# A helical minibinder against a DUF6950 protein

The starting design was a 94-residue minibinder that lay with its third helix across the target, a DUF6950 domain-containing protein from unclassified Caudoviricetes. All structures and binding effects described here were computed predictions, not measurements.

Target sequence: MRIQNWPRVIADQIKEHSNIPFEWGKKDCCLAVADIVNLYAGFDIAEDFRGKYKTLLGSKRALKTYGQGDIKSTIDTMMTEIPVEEAGRGDLALVKTEAGESLAILFSTRAWAMGENGMVALTMDKVICTWRVE

Starting binder: GLKKMLKENAKKLRKASGLSAKQIKEIFKDVAKAKPKTYKRKLFNAIDGVLLQKDNYDEKQIAALYKQADSISDSVEADSDEALKILKNSGDDI

Backbone model:
Amino acid sequence: MRIQNWPRVIADQIKEHSNIPFEWGKKDCCLAVADIVNLYAGFDIAEDFRGKYKTLLGSKRALKTYGQGDIKSTIDTMMTEIPVEEAGRGDLALVKTEAGESLAILFSTRAWAMGENGMVALTMDKVICTWRVE
Amino acid sequence: GLKKMLKENAKKLRKASGLSAKQIKEIFKDVAKAKPKTYKRKLFNAIDGVLLQKDNYDEKQIAALYKQADSISDSVEADSDEALKILKNSGDDI
Repeated sequence: MRIQNWPRVIADQIKEHSNIPFEWGKKDCCLAVADIVNLYAGFDIAEDFRGKYKTLLGSKRALKTYGQGDIKSTIDTMMTEIPVEEAGRGDLALVKTEAGESLAILFSTRAWAMGENGMVALTMDKVICTWRVE
Repeated sequence: GLKKMLKENAKKLRKASGLSAKQIKEIFKDVAKAKPKTYKRKLFNAIDGVLLQKDNYDEKQIAALYKQADSISDSVEADSDEALKILKNSGDDI
């Protein structure tokens, strides 16, 4: 459930992640976003994955071992998918980047995802699917 | 009435945001392009953008930002032509 001041939390976290280097198993395309969702909504979608991998290949193995094989299937077991056109501020998204699939947070008309040197704003045409964050 | 209330709400929004009168005027100009049904969503997205640009907002400032945005949006939904005209013309007084 979202906390009372959740828009401030998202904004502050995006800024805190503006210059953090990407690191598999710590601040990567999924864990960085999961950390932020936990702060404003109070649940950790990545709990079962923490401490389980340190590389790209390790992350793929972790998805098979602890998840459902891929990001979307794994998140689908935890959250309710909604149509992209119904998704809005503070909802979770899966986006397509040059580096592959990534989680993102919808905020200020953009999908915010963890890039190589910090969070970047992606346009909505990069959004594959969305889930409601309650 | 409406003119005085909207000017006061817009001044409170500016004060809570820490933006200049010019910056607030540009926000209202951009959001005014929205249909009345989507005005609130577009204004709230603009306020979200303000939170991305500036630091050190306390809980009272955050509450004031969204409270004033909500009140302004309600006025636009109730009488969009008059409310939008007031907001457009009030840039220097905010």

On binder helix 3, Leu52 rested against the target's Ala11, Ile14, Phe107 and Trp112, while Asp48 formed a salt bridge with target Arg89. Phe44, Asn45, Gly49 and Leu51 lined the same face. The following loop reached target Lys15, and helix 4 touched target Pro7 and Arg8.

Each variant was compared with its parent, the best design at that point. Residues below belong to the binder unless marked as the target's.

## Helix 3 and the flanking charges

Introduced together, phenylalanine 44 to leucine, tyrosine 57 to aspartate, aspartate 70 to glutamate and lysine 88 to glutamate gave a greatly improved predicted affinity. Asp57 formed a salt bridge with target Arg8, which the tyrosine had only grazed, and the longer Glu70 reached target Arg89. Leu44 still lay against that arginine, and Glu88 made no lasting contact. Pairing acids with both arginines plausibly helped, though no swap was tested alone. This variant became the parent.

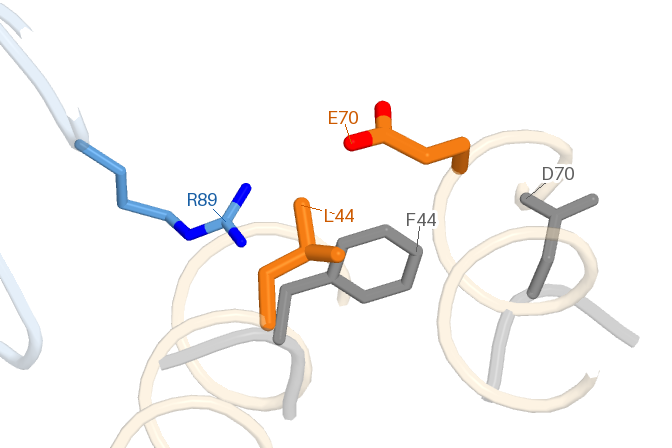
Phenylalanine 44 to leucine and aspartate 70 to glutamate near target Arg89, with old side chains gray, new ones orange and target residues blue. Throughout, dashed lines are the polar contacts of just the one model drawn; the text counts only contacts that most of the models share.

Compared with the parent, the binder carrying leucine 51 to aspartate and lysine 54 to arginine showed a large loss of predicted affinity. Asp51 paired with target Arg8 but left target Pro7 and approached the like-charged target Asp12. Arg54 sat near the positive target Arg8 and Lys15, and the salt bridges of Asp55 and Asp57 disappeared. The new ion pair apparently cost more than it returned.

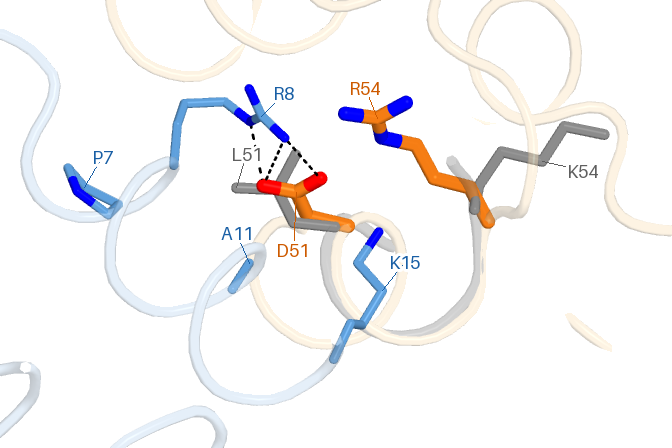
Leucine 51 to aspartate and lysine 54 to arginine beside target Pro7, Arg8, Ala11 and Lys15.

The computed effect of aspartate 48 to tyrosine, leucine 51 to valine, leucine 52 to tryptophan and glutamate 59 to valine was strongly detrimental. The binder could no longer be placed reliably. Asp48 and Leu52 had both fitted against target Phe107, so two large rings may have crowded that surface.

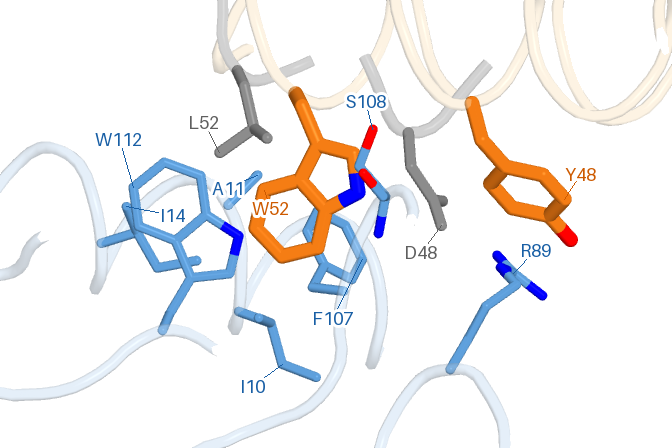
Leucine 52 to tryptophan and aspartate 48 to tyrosine, laid onto the parent's pose near target Arg89, Phe107 and Trp112.

## Helix 4 and its adjoining loops

When isoleucine 72 to leucine and serine 75 to glutamate were introduced, binding was predicted to improve. Neither loop position touched the target steadily before or after, so the contacts did not explain the gain. Both swaps were carried forward.

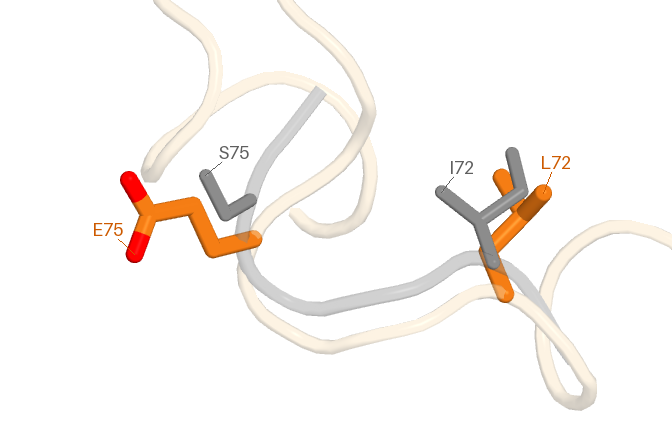
Isoleucine 72 to leucine and serine 75 to glutamate, with no target residue close enough to draw.

Under aspartate 57 to glutamate and isoleucine 62 to methionine, modelled affinity went down sharply. Glu57 kept the salt bridge with target Arg8 and added packing, while Met62 merely brushed that arginine, as isoleucine had. These contacts offered no clear reason, but conserving charge had not been enough to protect the design.

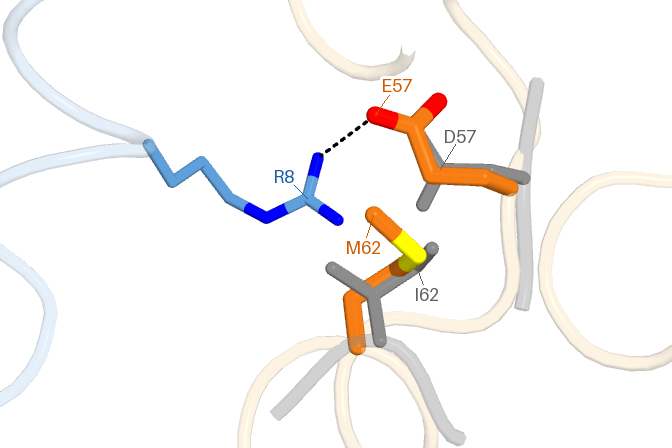
Aspartate 57 to glutamate and isoleucine 62 to methionine beside target Arg8.

## The middle of helix 3 and its neighbours

Asparagine 45 to aspartate with aspartate 48 to glutamate gave a badly compromised predicted affinity, and the binding position became uncertain. Asp48 had nestled against the target's Arg89, Phe107 and Ser108. Glutamate has the same charge but one more methylene, perhaps too much for that space.

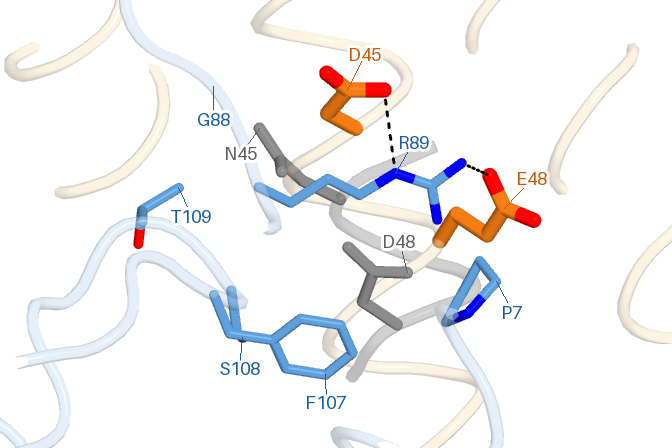
Aspartate 48 to glutamate and asparagine 45 to aspartate near target Arg89, Phe107, Ser108 and Thr109.

Relative to the parent, the variant with aspartate 48 to alanine, lysine 54 to glutamine, glutamate 59 to glutamine and glutamate 70 to lysine lost much of its computed affinity. No dependable arrangement emerged. Both acids that had paired with target Arg89 were gone, and a positive Lys70 might have repelled it.

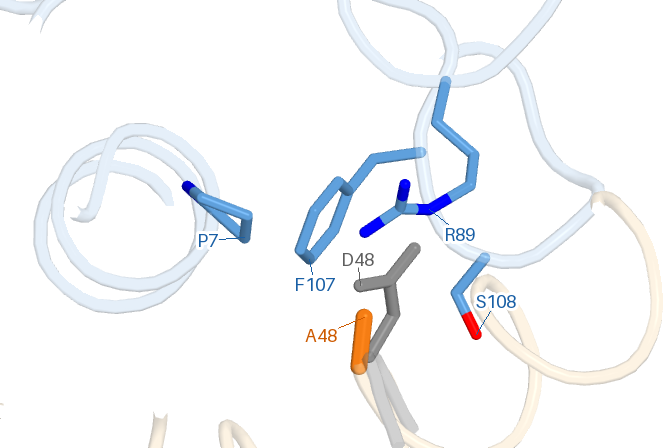
Aspartate 48 to alanine, overlaid on the parent's pose near target Arg89, Phe107 and Ser108.

The predicted effect of asparagine 45 to glutamate, aspartate 57 to isoleucine, glutamate 59 to aspartate and glutamate 70 to valine was very harmful. Glu45 kept its contact with target Thr109 but lost the packing on target Arg89 and the backbone hydrogen bond with target Ser108. Uncharged Ile57 and Val70 gave up their salt bridges, and a new one from Asp59 to target Arg8 evidently did not compensate.

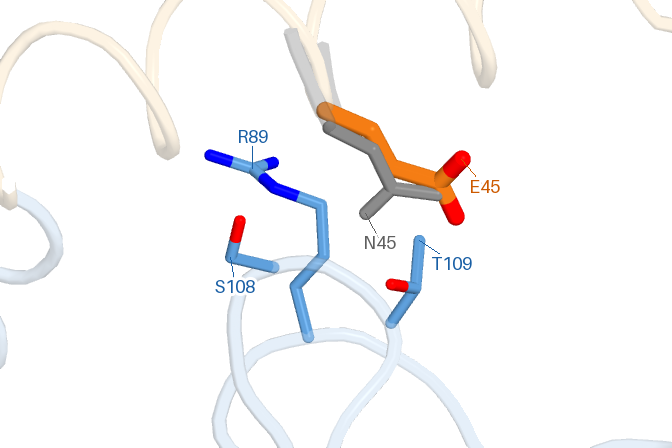
Asparagine 45 to glutamate beside target Arg89, Ser108 and Thr109.

With methionine 5 to phenylalanine, glutamine 23 to glutamate, asparagine 45 to aspartate and glutamine 61 to glycine, binding was expected to weaken greatly. Asp45 kept the asparagine's contacts and the other positions stayed off the interface, yet Asp55 and Glu70 lost their salt bridges. Glycine tends to destabilize helices, so Gly61 may have loosened helix 4.

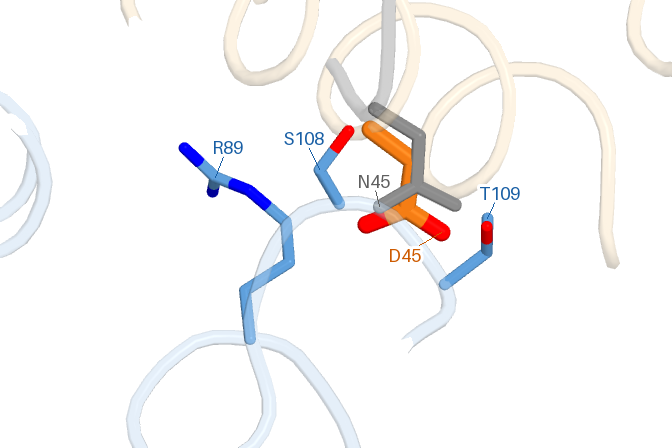
Asparagine 45 to aspartate beside target Arg89, Ser108 and Thr109.

Under leucine 52 to tyrosine, lysine 54 to leucine, tyrosine 66 to histidine and glutamate 70 to aspartate, predicted affinity fell steeply, leaving the docking unresolved. Tyrosine brought bulk and a hydroxyl to the nonpolar patch that had held Leu52, one possible cause. The contacts of Tyr66 with target Pro7 and Lys54 with target Lys15 were also at stake.

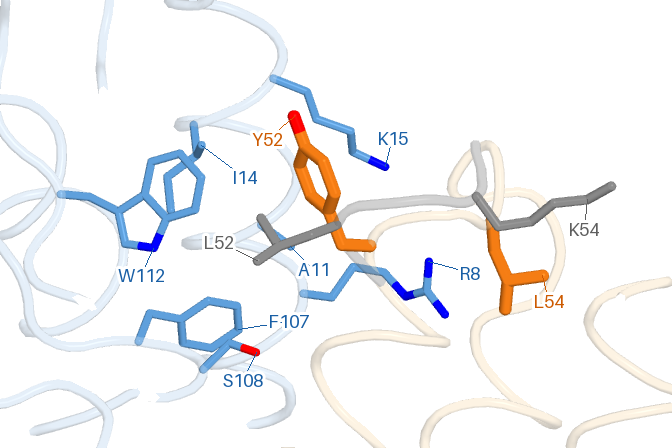
Leucine 52 to tyrosine and lysine 54 to leucine, placed on the parent's pose near target Ile14, Lys15, Phe107 and Trp112.

Introducing asparagine 45 to leucine, aspartate 48 to methionine, glutamate 59 to glutamine and tyrosine 66 to phenylalanine severely compromised modelled affinity. Again, no trustworthy complex resulted. Methionine could not reproduce the ion pair between Asp48 and target Arg89, suggesting that hydrophobic packing was a poor substitute there.

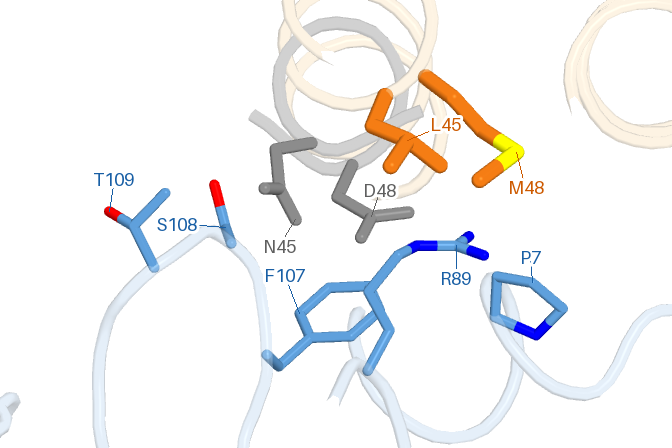
Aspartate 48 to methionine and asparagine 45 to leucine, laid onto the parent's pose near target Arg89, Ser108 and Thr109.

Against the parent, the binder bearing leucine 44 to glutamine, leucine 52 to lysine, aspartate 57 to serine and glutamate 59 to proline showed a large predicted loss of affinity. Its placement was doubtful. Lys52 would have put a charge against target Phe107 and Trp112, while Ser57 removed an acidic partner of target Arg8.

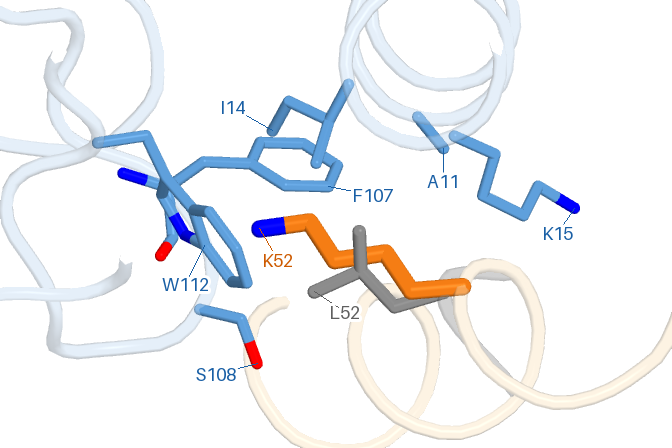
Leucine 52 to lysine, overlaid on the parent's pose near target Ala11, Ile14, Phe107 and Trp112.

## Helices 2 and 3 along the target's loops

The computed effect of leucine 19 to methionine, lysine 42 to phenylalanine, asparagine 45 to aspartate and lysine 60 to glutamate was strongly beneficial. Only Asp45 touched the target, keeping its contacts with target Ser108 and Thr109 but leaving target Arg89. Elsewhere, Asp30 gained a salt bridge with target Arg110, Ala34 met target Thr109, and Arg41 hydrogen-bonded to the backbone of target Ala87.

The binder may have settled so that helix 2 engaged more fully. Asp45 had also appeared in two losing variants, so it could not take the credit alone. All four swaps entered the new parent.

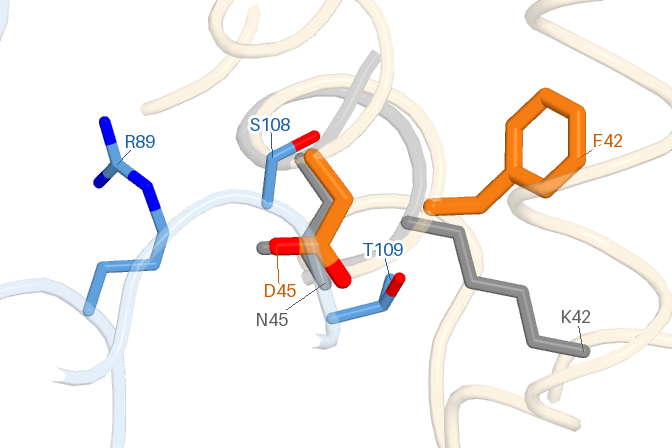
Asparagine 45 to aspartate and lysine 42 to phenylalanine, shown with target Arg89, Ser108 and Thr109.

When lysine 37 to asparagine and glutamate 70 to aspartate were introduced, predicted binding stayed about the same. The shorter side chains lost, respectively, a hydrogen bond to the backbone of target Glu85 and the salt bridge with target Arg89. Both contacts seemed dispensable in this parent, which was retained.

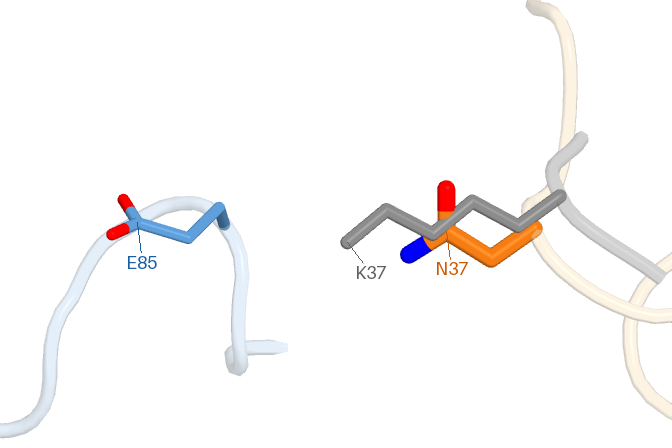
Lysine 37 to asparagine beside target Glu85.

Under valine 31 to glutamate and leucine 51 to aspartate, modelled affinity dropped markedly. Glu31 added hydrogen bonds with target Ser108 and Thr109, where valine had simply packed on the threonine, but Asp30 lost its salt bridge. Asp51 again gave up target Pro7 and paired with target Arg8, and Asp55 again lost target Lys15. The repetition suggested that position 51 was better left nonpolar.

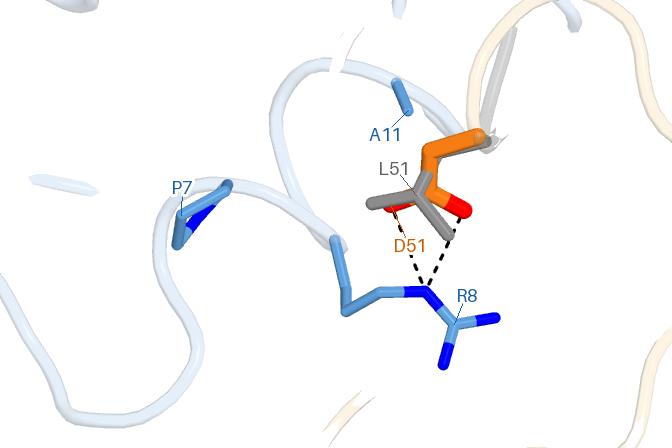
Leucine 51 to aspartate beside target Pro7, Arg8 and Ala11.

Valine 31 to glutamine with aspartate 48 to phenylalanine gave a much poorer predicted affinity and no convincing binding mode. Val31 had lain against target Thr109, but the likelier culprit was Phe48, which had neither aspartate's charge nor its compact shape.

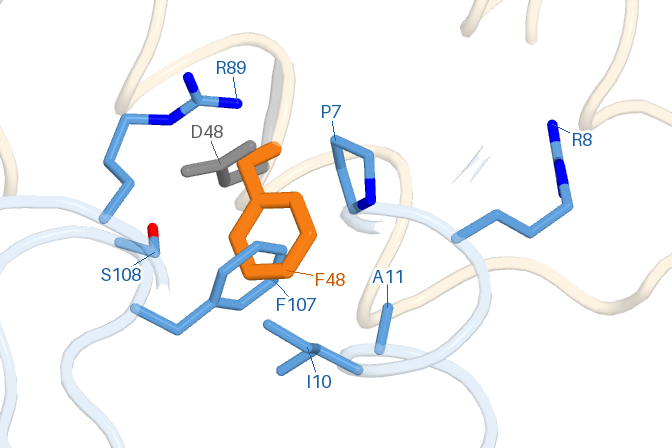
Aspartate 48 to phenylalanine, placed on the parent's pose near target Pro7, Arg89, Phe107 and Ser108.

Compared with the parent, the variant carrying lysine 37 to arginine, arginine 41 to alanine, leucine 44 to isoleucine and glutamate 59 to arginine showed essentially no change in computed affinity. Positions 37 and 41 lost their hydrogen bonds to the target backbone, and Arg59 lay against the like-charged target Arg8. Ile44 still packed on target Arg89, and Asp48 kept its salt bridge there, although its packing on that arginine and Glu70's bridge lapsed. The rim appeared forgiving, and the parent stayed.

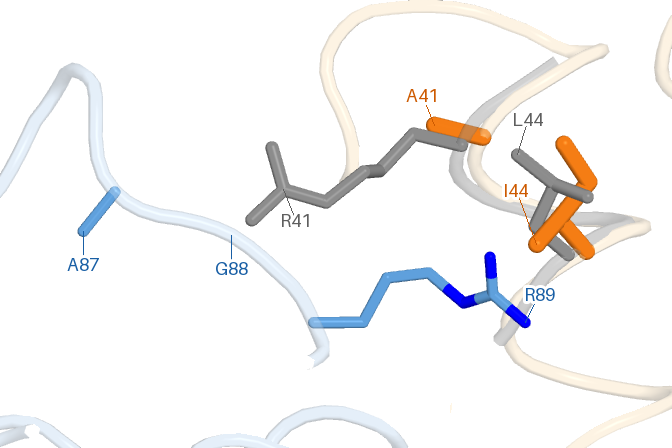
Arginine 41 to alanine and leucine 44 to isoleucine near target Ala87, Gly88 and Arg89.

The predicted effect of arginine 41 to histidine and aspartate 48 to arginine was severely detrimental, with no reliable fit to the target. Since position 41 had just tolerated alanine, suspicion fell on Arg48, a long positive side chain facing the positive target Arg89.

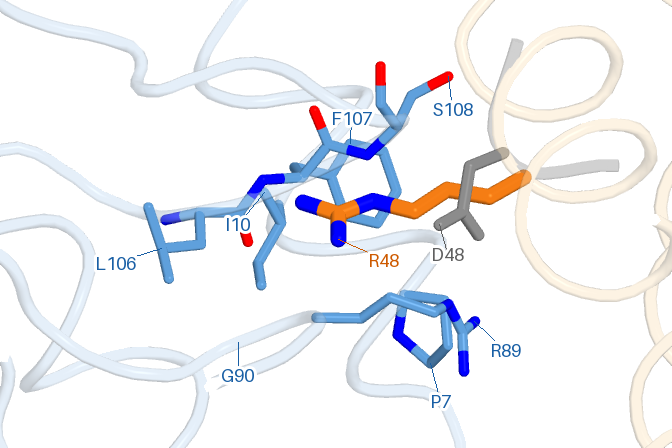
Aspartate 48 to arginine, laid onto the parent's pose near target Arg89, Phe107 and Ser108.

## What this target wants from a binder

The best design combined Met19, Phe42, Leu44, Asp45, Asp57, Glu60, Glu70, Leu72, Glu75 and Glu88. It was predicted to bind far better than the start, with a confidently modelled interface.

Final binder: GLKKMLKENAKKLRKASGMSAKQIKEIFKDVAKAKPKTYKRFLLDAIDGVLLQKDNDDEEQIAALYKQAESLSDEVEADSDEALKILENSGDDI

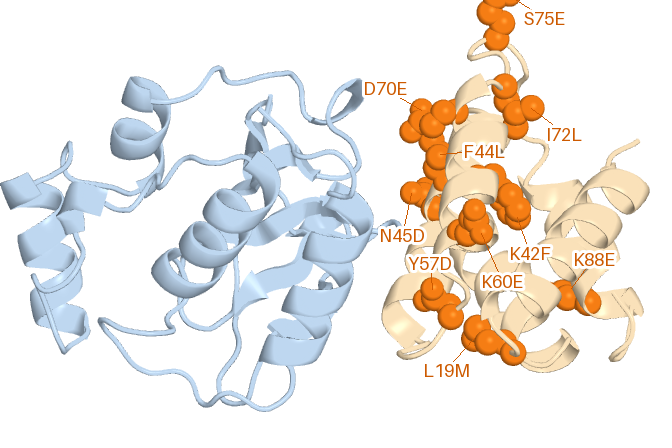
The final complex, with the target pale blue, the binder pale orange and side chains that differ from the start as orange spheres.

The predictions favored a core on helix 3: a short acid, Asp48, facing target Arg89, Leu51 against the target's Pro7, Arg8 and Ala11, and Leu52 on the nonpolar patch around target Phe107 and Trp112. Every variant that replaced one of these fared far worse, though always alongside other swaps.

Around that core, they favored acids opposite the target's positive residues, with Asp57 at target Arg8, Asp55 at target Lys15 and Asp30 at target Arg110. Compact side chains at 31, 34 and 45 suited target Thr109, while positions 37, 41, 44, 59 and 70 allowed some variation. They argued against changing the size or charge at 48, placing rings or a charge at 52, and trading leucine's packing at 51 for an extra salt bridge.